# Substitutions in a minibinder against a DUF86 domain-containing protein

The target is a DUF86 domain-containing protein from Aurantimonadaceae.

Target sequence: MSPALGEEKLIDALIALHEAYLRCEQATEMTTLERLQVEPFSQLAISKGVEQVGEMSHRVLRKFPSFAAQYSTIPLRESFQLRNRISHGYETLDWNVIWRVATRSVPEFRRQLEPILREAGEDVP

Starting binder sequence: MDIEAVFDELEELYEAAEGSNEKFNEYLKRMFEAEDEVEADAKRIARTMSPEEAEEVLREQLREVEKYAEKLPAAVALARSKIQDAIDEVRQ

In silico complex, binder last:
């Protein structure tokens, strides 16, 4: 019997994470911090963007623990922890913190991930 | 700035945040405060020292921050970015 392991390659998981970062950043272009404080549509859009970052981070962390250990400066565990808190409801969120994550932290994490994708010789944006 | 004192505090907050949304929010707020403090200190160094002295001090701060990369990767990534920006500025 062939190995029963999944066929997802590390590079495909990293591409998915990179896309999650990019989509989260793109969502921030559709609103402002002021609207995020009061507008449910903005709250849903930004929260979903951050949640997807956390989900893709968790997938990398679980399936590729050696990569996670080697590139520990990519905050996979911390991104998943934030996603878990968002999924328990928006009423406990500090929108100033979430906005800072989406507009400043996520772009920096994407920038750090891109050389790793380039080194692997895959589609690097 | 005392990088070790700030990041030791962040580490304590991060560990205390396990299982608590309120404490996790506190950790994130302090992490962003630390990012701002690092940025302000790096800009002060770049503004007030010769380029050679500033780069030396900034690279030492970078080495100090990197000591925390395994445990606090997000905090380190943010701080590293601000210190590197200042290094790039003094090398212009």
């Amino acid at each position: 019997m062939s190995p029963a392991l999944g066929e997802e390659k590390l590079i495909d998981a990293l591409i998915a994470l990179h896309e999650a970062y990019l989509r989260c950043e793109q969502a921030t272009e559709m609103t402002t911090l002021e609207r995020l404080q009061v507008e449910p549509f903005s709250q849903l859009a930004i929260s979903k963007g951050v949640e997807q970052v956390g989900e893709m981070s968790h997938r990398v962390l679980r399936k590729f623990p050696s990569f996670a250990a080697q590139y520990s400066t990519i905050p996979l565990r911390e991104s998943f922890q934030l996603r878990n808190r968002i999924s328990h409801g928006y009423e406990t969120l500090d929108w100033n913190v979430i906005w800072r994550v989406a507009t400043r932290s996520v772009p920096e994490f994407r920038r750090q991930l891109e050389p790793i994708l380039r080194e692997a010789g895959e589609d690097v944006p | 700035m005392d990088i070790e004192a700030v990041f030791d505090e962040l580490e304590e907050l991060y560990e205390a945040a396990e299982g608590s949304n309120e404490k996790f929010n506190e950790y994130l707020k302090r992490m962003f405060e630390a990012e701002d403090e690092v940025e302000a200190d790096a800009k002060r160094i770049a503004r007030t020292m010769s380029p050679e002295e500033a780069e030396e001090v900034l690279r030492e701060q970078l080495r100090e921050v990197e000591k925390y990369a395994e445990k606090l990767p997000a905090a380190v990534a943010l701080a590293r970015s601000k210190i590197q920006d200042a290094i790039d500025e003094v090398r212009q």

All structures and outcomes here come from computational prediction, and none has been confirmed by experiment.

## 1. A77T

Binder A77, in helix 4, rests against target F109. With threonine here, the modelled interface improves, and this design becomes the incumbent. T77 keeps F109, reaches target Q112 and hydrogen-bonds to the backbone of target T73, although binder R80 loses its contact with T73. Threonine probably suits the site by offering both a methyl group for packing and a hydroxyl for the exposed backbone.

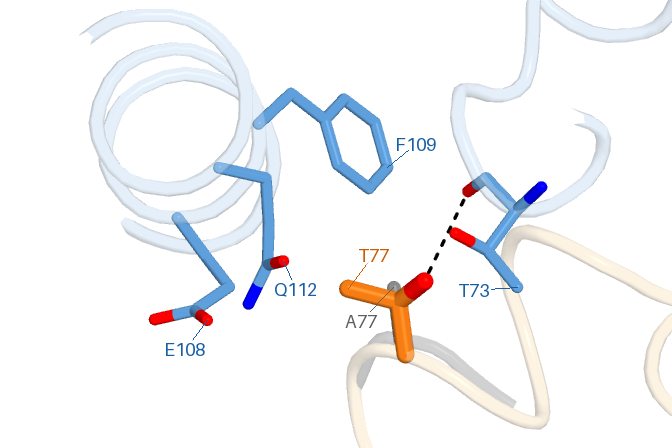
A77T beside target T73, E108, F109 and Q112, with the old side chain gray, the new one orange and target residues blue. These views use one predicted model apiece and draw its polar contacts as dashes; the text goes by what most predictions agree on, which may be fewer bonds.

## 2. P73H and A74Y

In helix 4, binder P73 contacts target T73, P75 and E78, while A74 touches P75 and hydrogen-bonds to E78 through its backbone. The pair is disfavored by the calculation and dropped. The binder can no longer be placed reliably. Larger rings may crowd this close approach, though neither substitution is isolated.

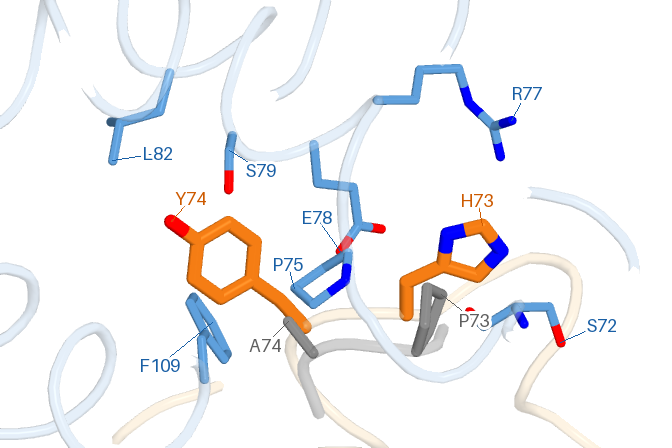
P73H and A74Y near target P75, E78 and F109.

## 3. K82Q

Binder K82, in helix 4, lies near the like charge of target R104. Glutamine is predicted to be neutral in effect, so the incumbent stands. Q82 only grazes R104, suggesting that removing the repulsion achieves little by itself.

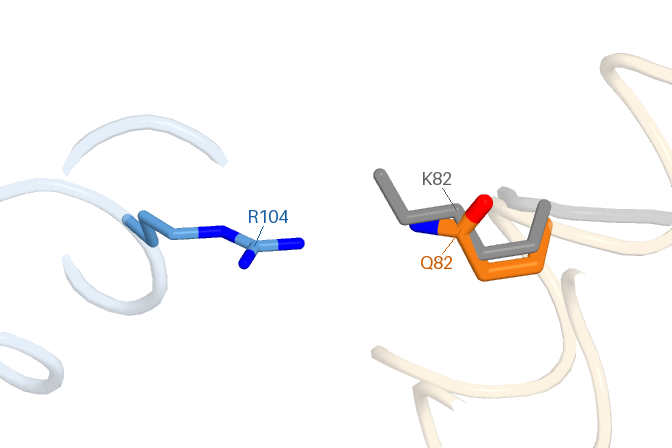
K82Q next to target R104.

## 4. F32I and D36E

In helix 2, binder F32 lies against target R100 and V101, with a backbone hydrogen bond to R100, and D36 forms salt bridges with target R100 and R104. The variant underperforms in silico and is set aside. Its position on the target is uncertain. D36E preserves the charge, so loss of the aromatic ring is a plausible cause, but the longer acid could also fit poorly.

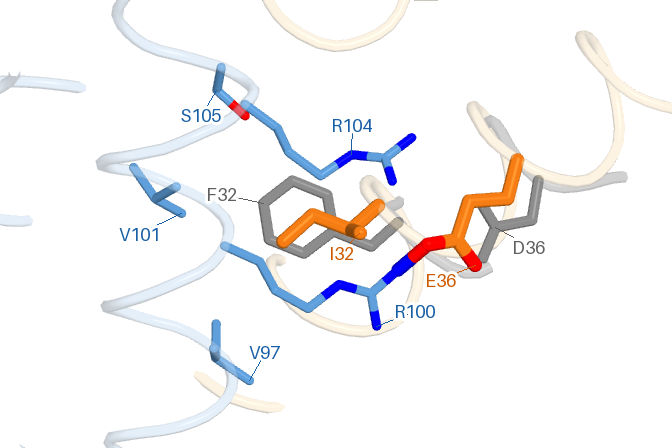
F32I and D36E with target V97, R100, V101, R104 and S105.

## 5. D41E and E70D

Neither binder D41 (helix 2) nor E70 (helix 3) touches the target consistently. The variant is predicted to bind better, and both substitutions are kept. D70 hydrogen-bonds to target S72, while E41 remains out of contact. Elsewhere, binder Y14 gains packing with target Q81, and R80 regains target T73. The shorter acid may suit the loop around S72, but the credit cannot be divided.

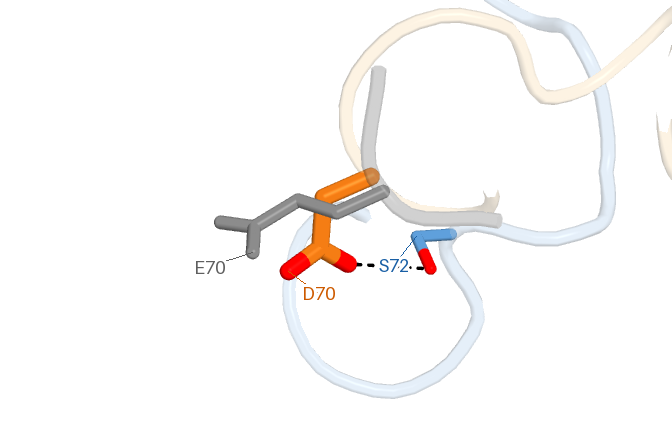
E70D beside target S72.

## 6. E35H and D85K

Binder E35, in helix 2, forms a salt bridge with target R100, while D85, in helix 4, has no lasting contact. The modelled interface deteriorates sharply, and both substitutions are discarded. No dependable binding arrangement emerges. Histidine is mostly uncharged, so the lost ion pair is the likelier cause.

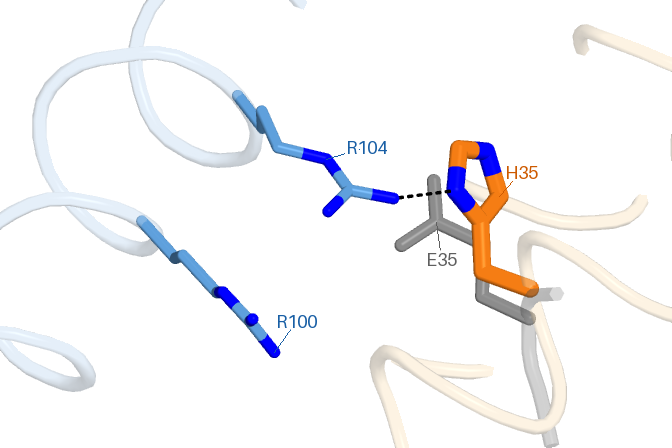
E35H near target R100 and R104.

## 7. A74F

Binder A74 nestles against target P75 and E78, its backbone hydrogen-bonded to E78. Phenylalanine is strongly disfavored by the calculation, and alanine stays. The prediction settles on no clear complex. As with the tyrosine of step 2, there is probably too little room for a ring.

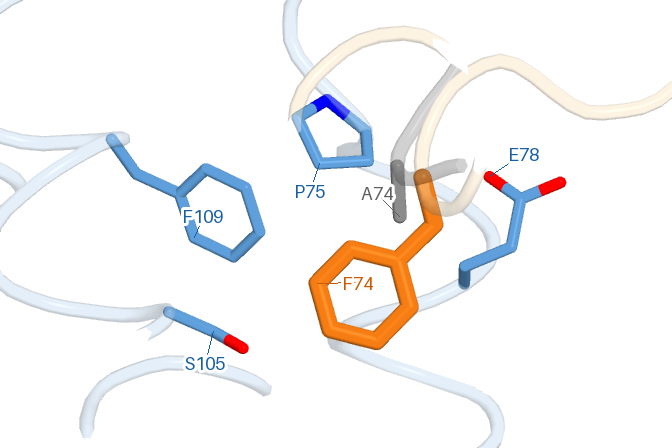
A74F among target P75, E78, S105 and F109.

## 8. S20D, K82E and D85K

Binder S20, in the loop before helix 2, brushes target R85. K82 still faces target R104, and D85 has no regular partner. This combination outperforms the incumbent in silico and replaces it.

E82 forms a salt bridge with R104, and binder E35 and E39 now do so too. D20 and K85 make no stable contacts, while binder A17 and N21 lose hydrogen bonds to target R85, and N21 also loses its bond to target T92. Charge reversal at 82 is the likeliest source of the gain, since it adds an attraction that glutamine could not, although it is not tested alone. That D85K is tolerated here also casts suspicion on E35H in step 6.

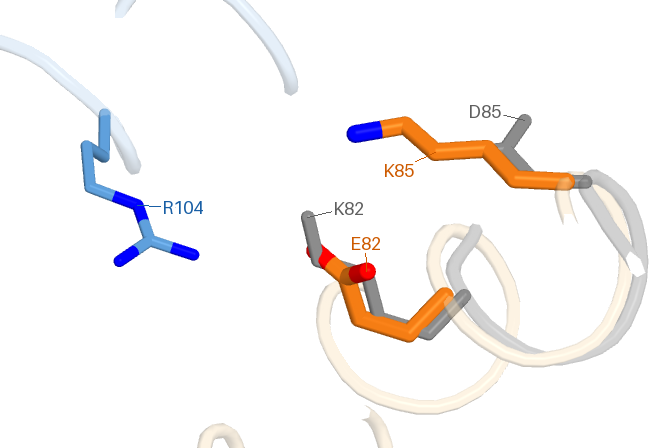
K82E and D85K, shown with target R104.

## 9. L28M

Binder L28, in helix 2, leans on target V97. Predicted binding is essentially unchanged with methionine, and leucine is retained. M28 keeps V97 and also reaches target L82, so this nonpolar patch seems to accept either side chain without rewarding the extra reach.

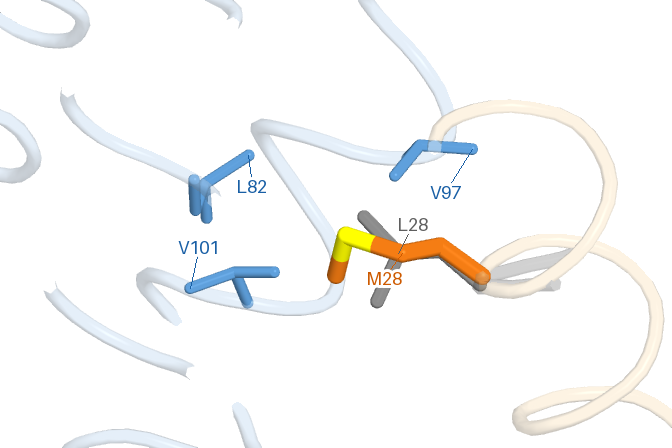
L28M with target L82, V97 and V101.

## 10. N25R, F32Q and T77N

Binder N25, in helix 2, lightly contacts target R85, D94 and V97. F32 covers target R100 and V101, and T77 engages target F109, Q112 and the T73 backbone. The set is predicted to be highly deleterious and is not kept. The binder's placement becomes unreliable. Polar amides at 32 and 77 may sacrifice packing, and R25 could repel target R85, but these effects cannot be separated.

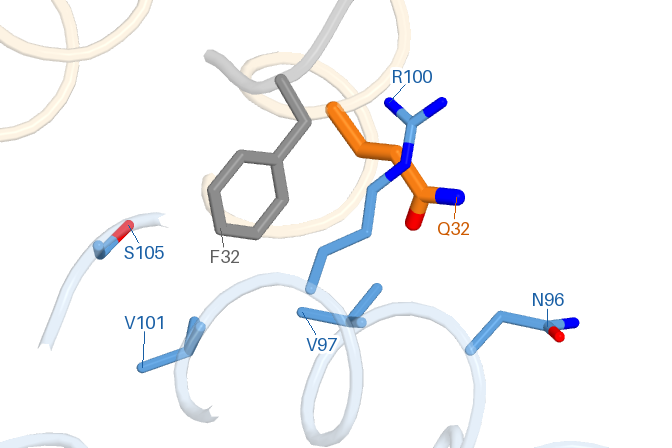
F32Q near target N96, V97, R100, V101 and S105.

## 11. A74I

Binder A74 still sits against target P75 and E78. With isoleucine, the design is predicted to bind far worse, and the incumbent remains. No convincing complex is found. A branched aliphatic group fares as poorly as phenylalanine, which points to size as the constraint.

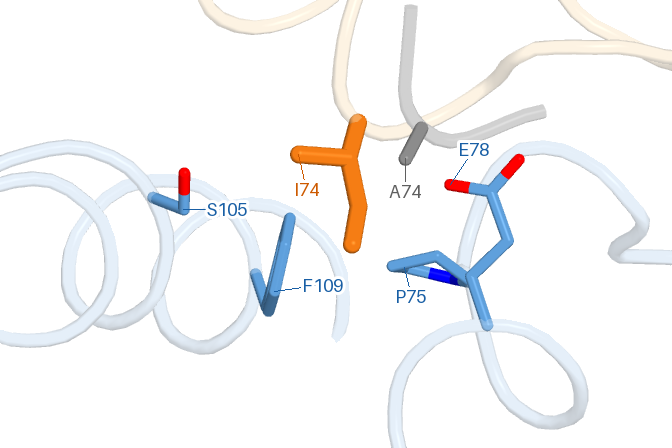
A74I among target P75, E78, S105 and F109.

## 12. D70E and S81A

Binder D70 now only skims target S72, and S81, in helix 4, touches and hydrogen-bonds to target E108. The pair is favored by the calculation and carried forward. E70, the original residue, has no persistent contact, and A81 stays against E108 without the hydrogen bond. The contacts do not explain the gain, though alanine's preference for helices might contribute.

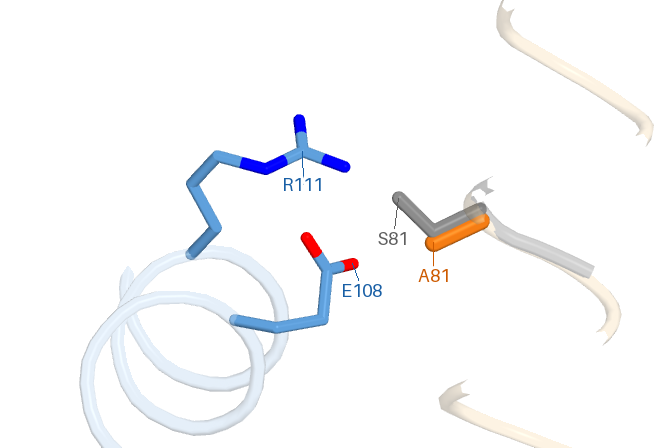
S81A beside target E108 and R111.

## 13. E35H and V38T

Binder E35 now pairs with both target R100 and R104, while V38, also in helix 2, has no consistent contact. The variant underperforms badly in silico and is dropped. Its binding mode is unresolved. E35H is the substitution shared with step 6, which strengthens the case that this position needs its negative charge.

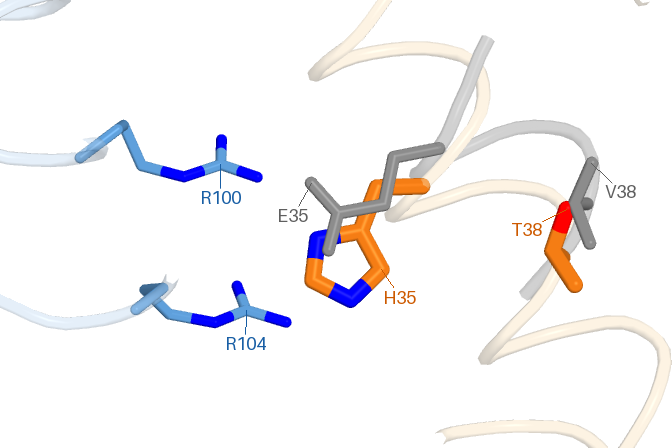
E35H and V38T, shown with target R100 and R104.

## 14. E26A, E35H and E70D

Binder E26 (helix 2) and E70 lack steady partners, whereas E35 bridges target R100 and R104. The modelled interface deteriorates greatly, and the incumbent is unchanged.

H35 makes only glancing contact with the arginines, and binder D36 loses its salt bridge to R104. Binder F32 and T77 lose their hydrogen bonds to target R100 and T73, respectively. A26 stays out of contact, D70 bonds to target S72, and helix 4 gains packing with target T73, E108 and F109. These gains apparently cannot offset the weakened charge network, although E35H is never tested alone.

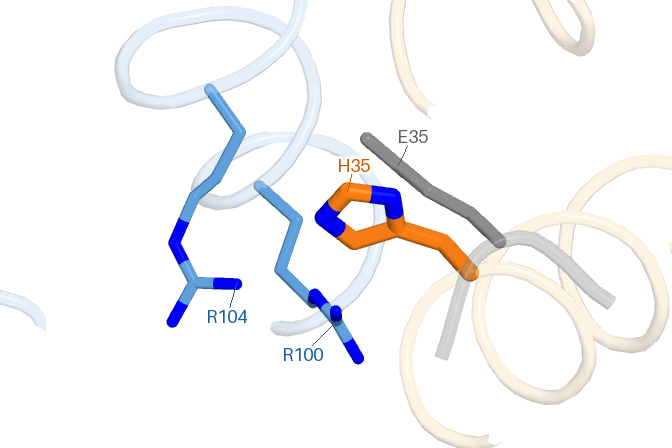
E35H facing target R100 and R104.

## 15. N21P

Binder N21, at the start of helix 2, lies against target R85 and hydrogen-bonds to it through the backbone. Proline is predicted to be beneficial and joins the incumbent. P21 gives up the hydrogen bond but touches both R85 and target H88. Proline often fits the first turn of a helix, and here it may stiffen the binder while adding packing surface.

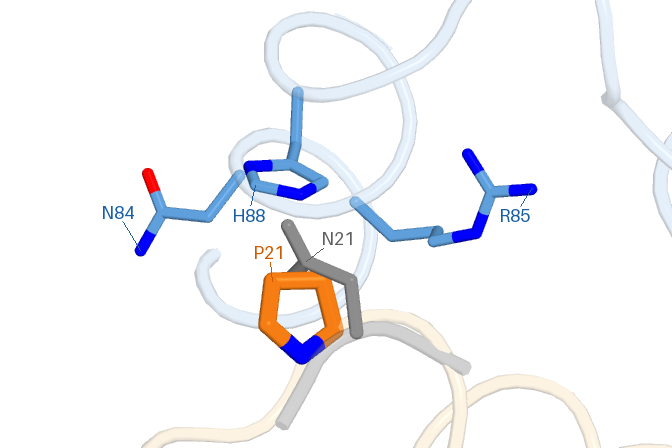
N21P with target N84, R85 and H88.

## 16. P21A and F32R

Binder P21 contacts target R85 and H88, and F32 rests on target R100 and V101. The variant is predicted to bind much worse, so both residues stay. The binder has no well-defined position. Arginine at 32 would put positive charge beside R100 and remove the ring, as every substitution tried there does, but losing proline may also matter.

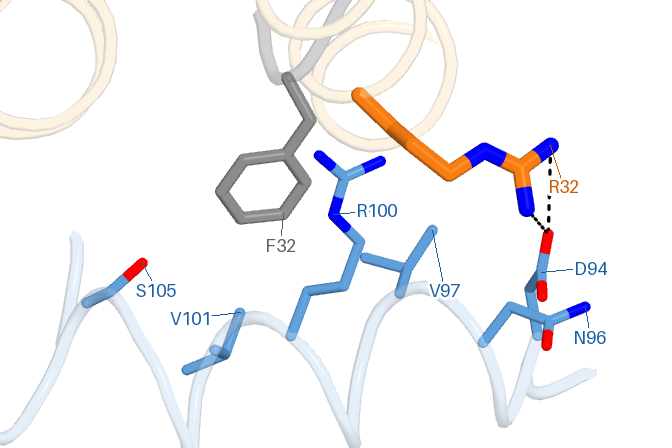
F32R near target V97, R100 and V101.

## 17. L78R

Binder L78, in helix 4, fits against target S105, E108 and F109. Arginine is heavily disfavored by the calculation and is not adopted. R78 sits near the like charge of target R104, and binder D36 and E39 lose their salt bridges to it. Binder A74 also loses packing with target E78, despite small gains by P73 and T77. The new charge probably disrupts the acidic cluster while removing a useful nonpolar contact.

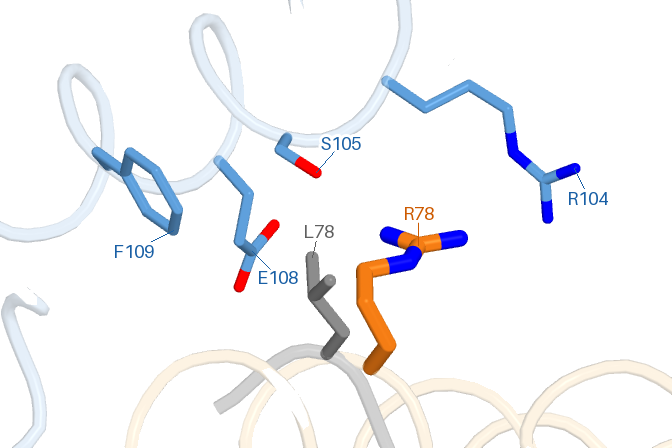
L78R with target R104, S105, E108 and F109.

## The final design

The best design comes from step 15 and carries S20D, N21P, D41E, A77T, S81A, K82E and D85K. It is predicted to bind far better than the starting design, with a confidently modelled interface.

Final binder sequence: MDIEAVFDELEELYEAAEGDPEKFNEYLKRMFEAEDEVEAEAKRIARTMSPEEAEEVLREQLREVEKYAEKLPAAVTLARAEIQKAIDEVRQ

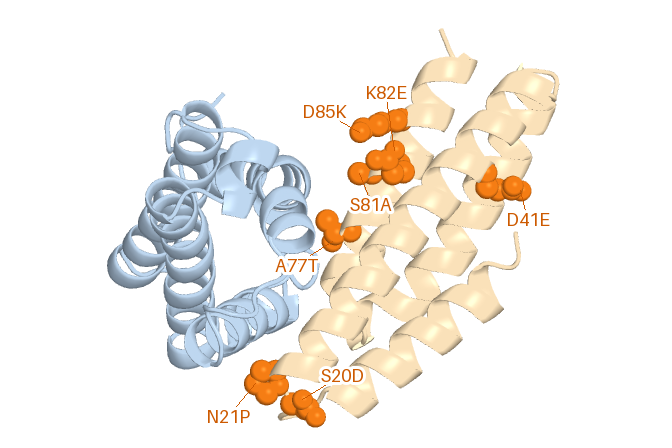
The final complex, with the target pale blue, the binder pale orange and side chains that differ from the start as orange spheres.

## What the target wants

The predictions favor acidic side chains around target R100 and R104, supplied by binder E35, D36, E39 and E82. Beside these, they favor F32 over target R100 and V101, leucine or methionine at 28 against target V97, and L78 against target F109.

Along helix 4, compact residues are preferred: alanine at 74 against target P75 and E78, threonine at 77 for the target T73 backbone, and possibly alanine at 81. Proline at 21 suits target R85 and H88. Binder Y14 and F24 lie on target E78 and Q81, and E22 pairs with target R85, but these three positions are untested.

The clearest things to avoid are bulk at 74 and arginine at 78. Replacing E35 with histidine or removing the F32 ring is also consistently disfavored, though both are seen only alongside other substitutions.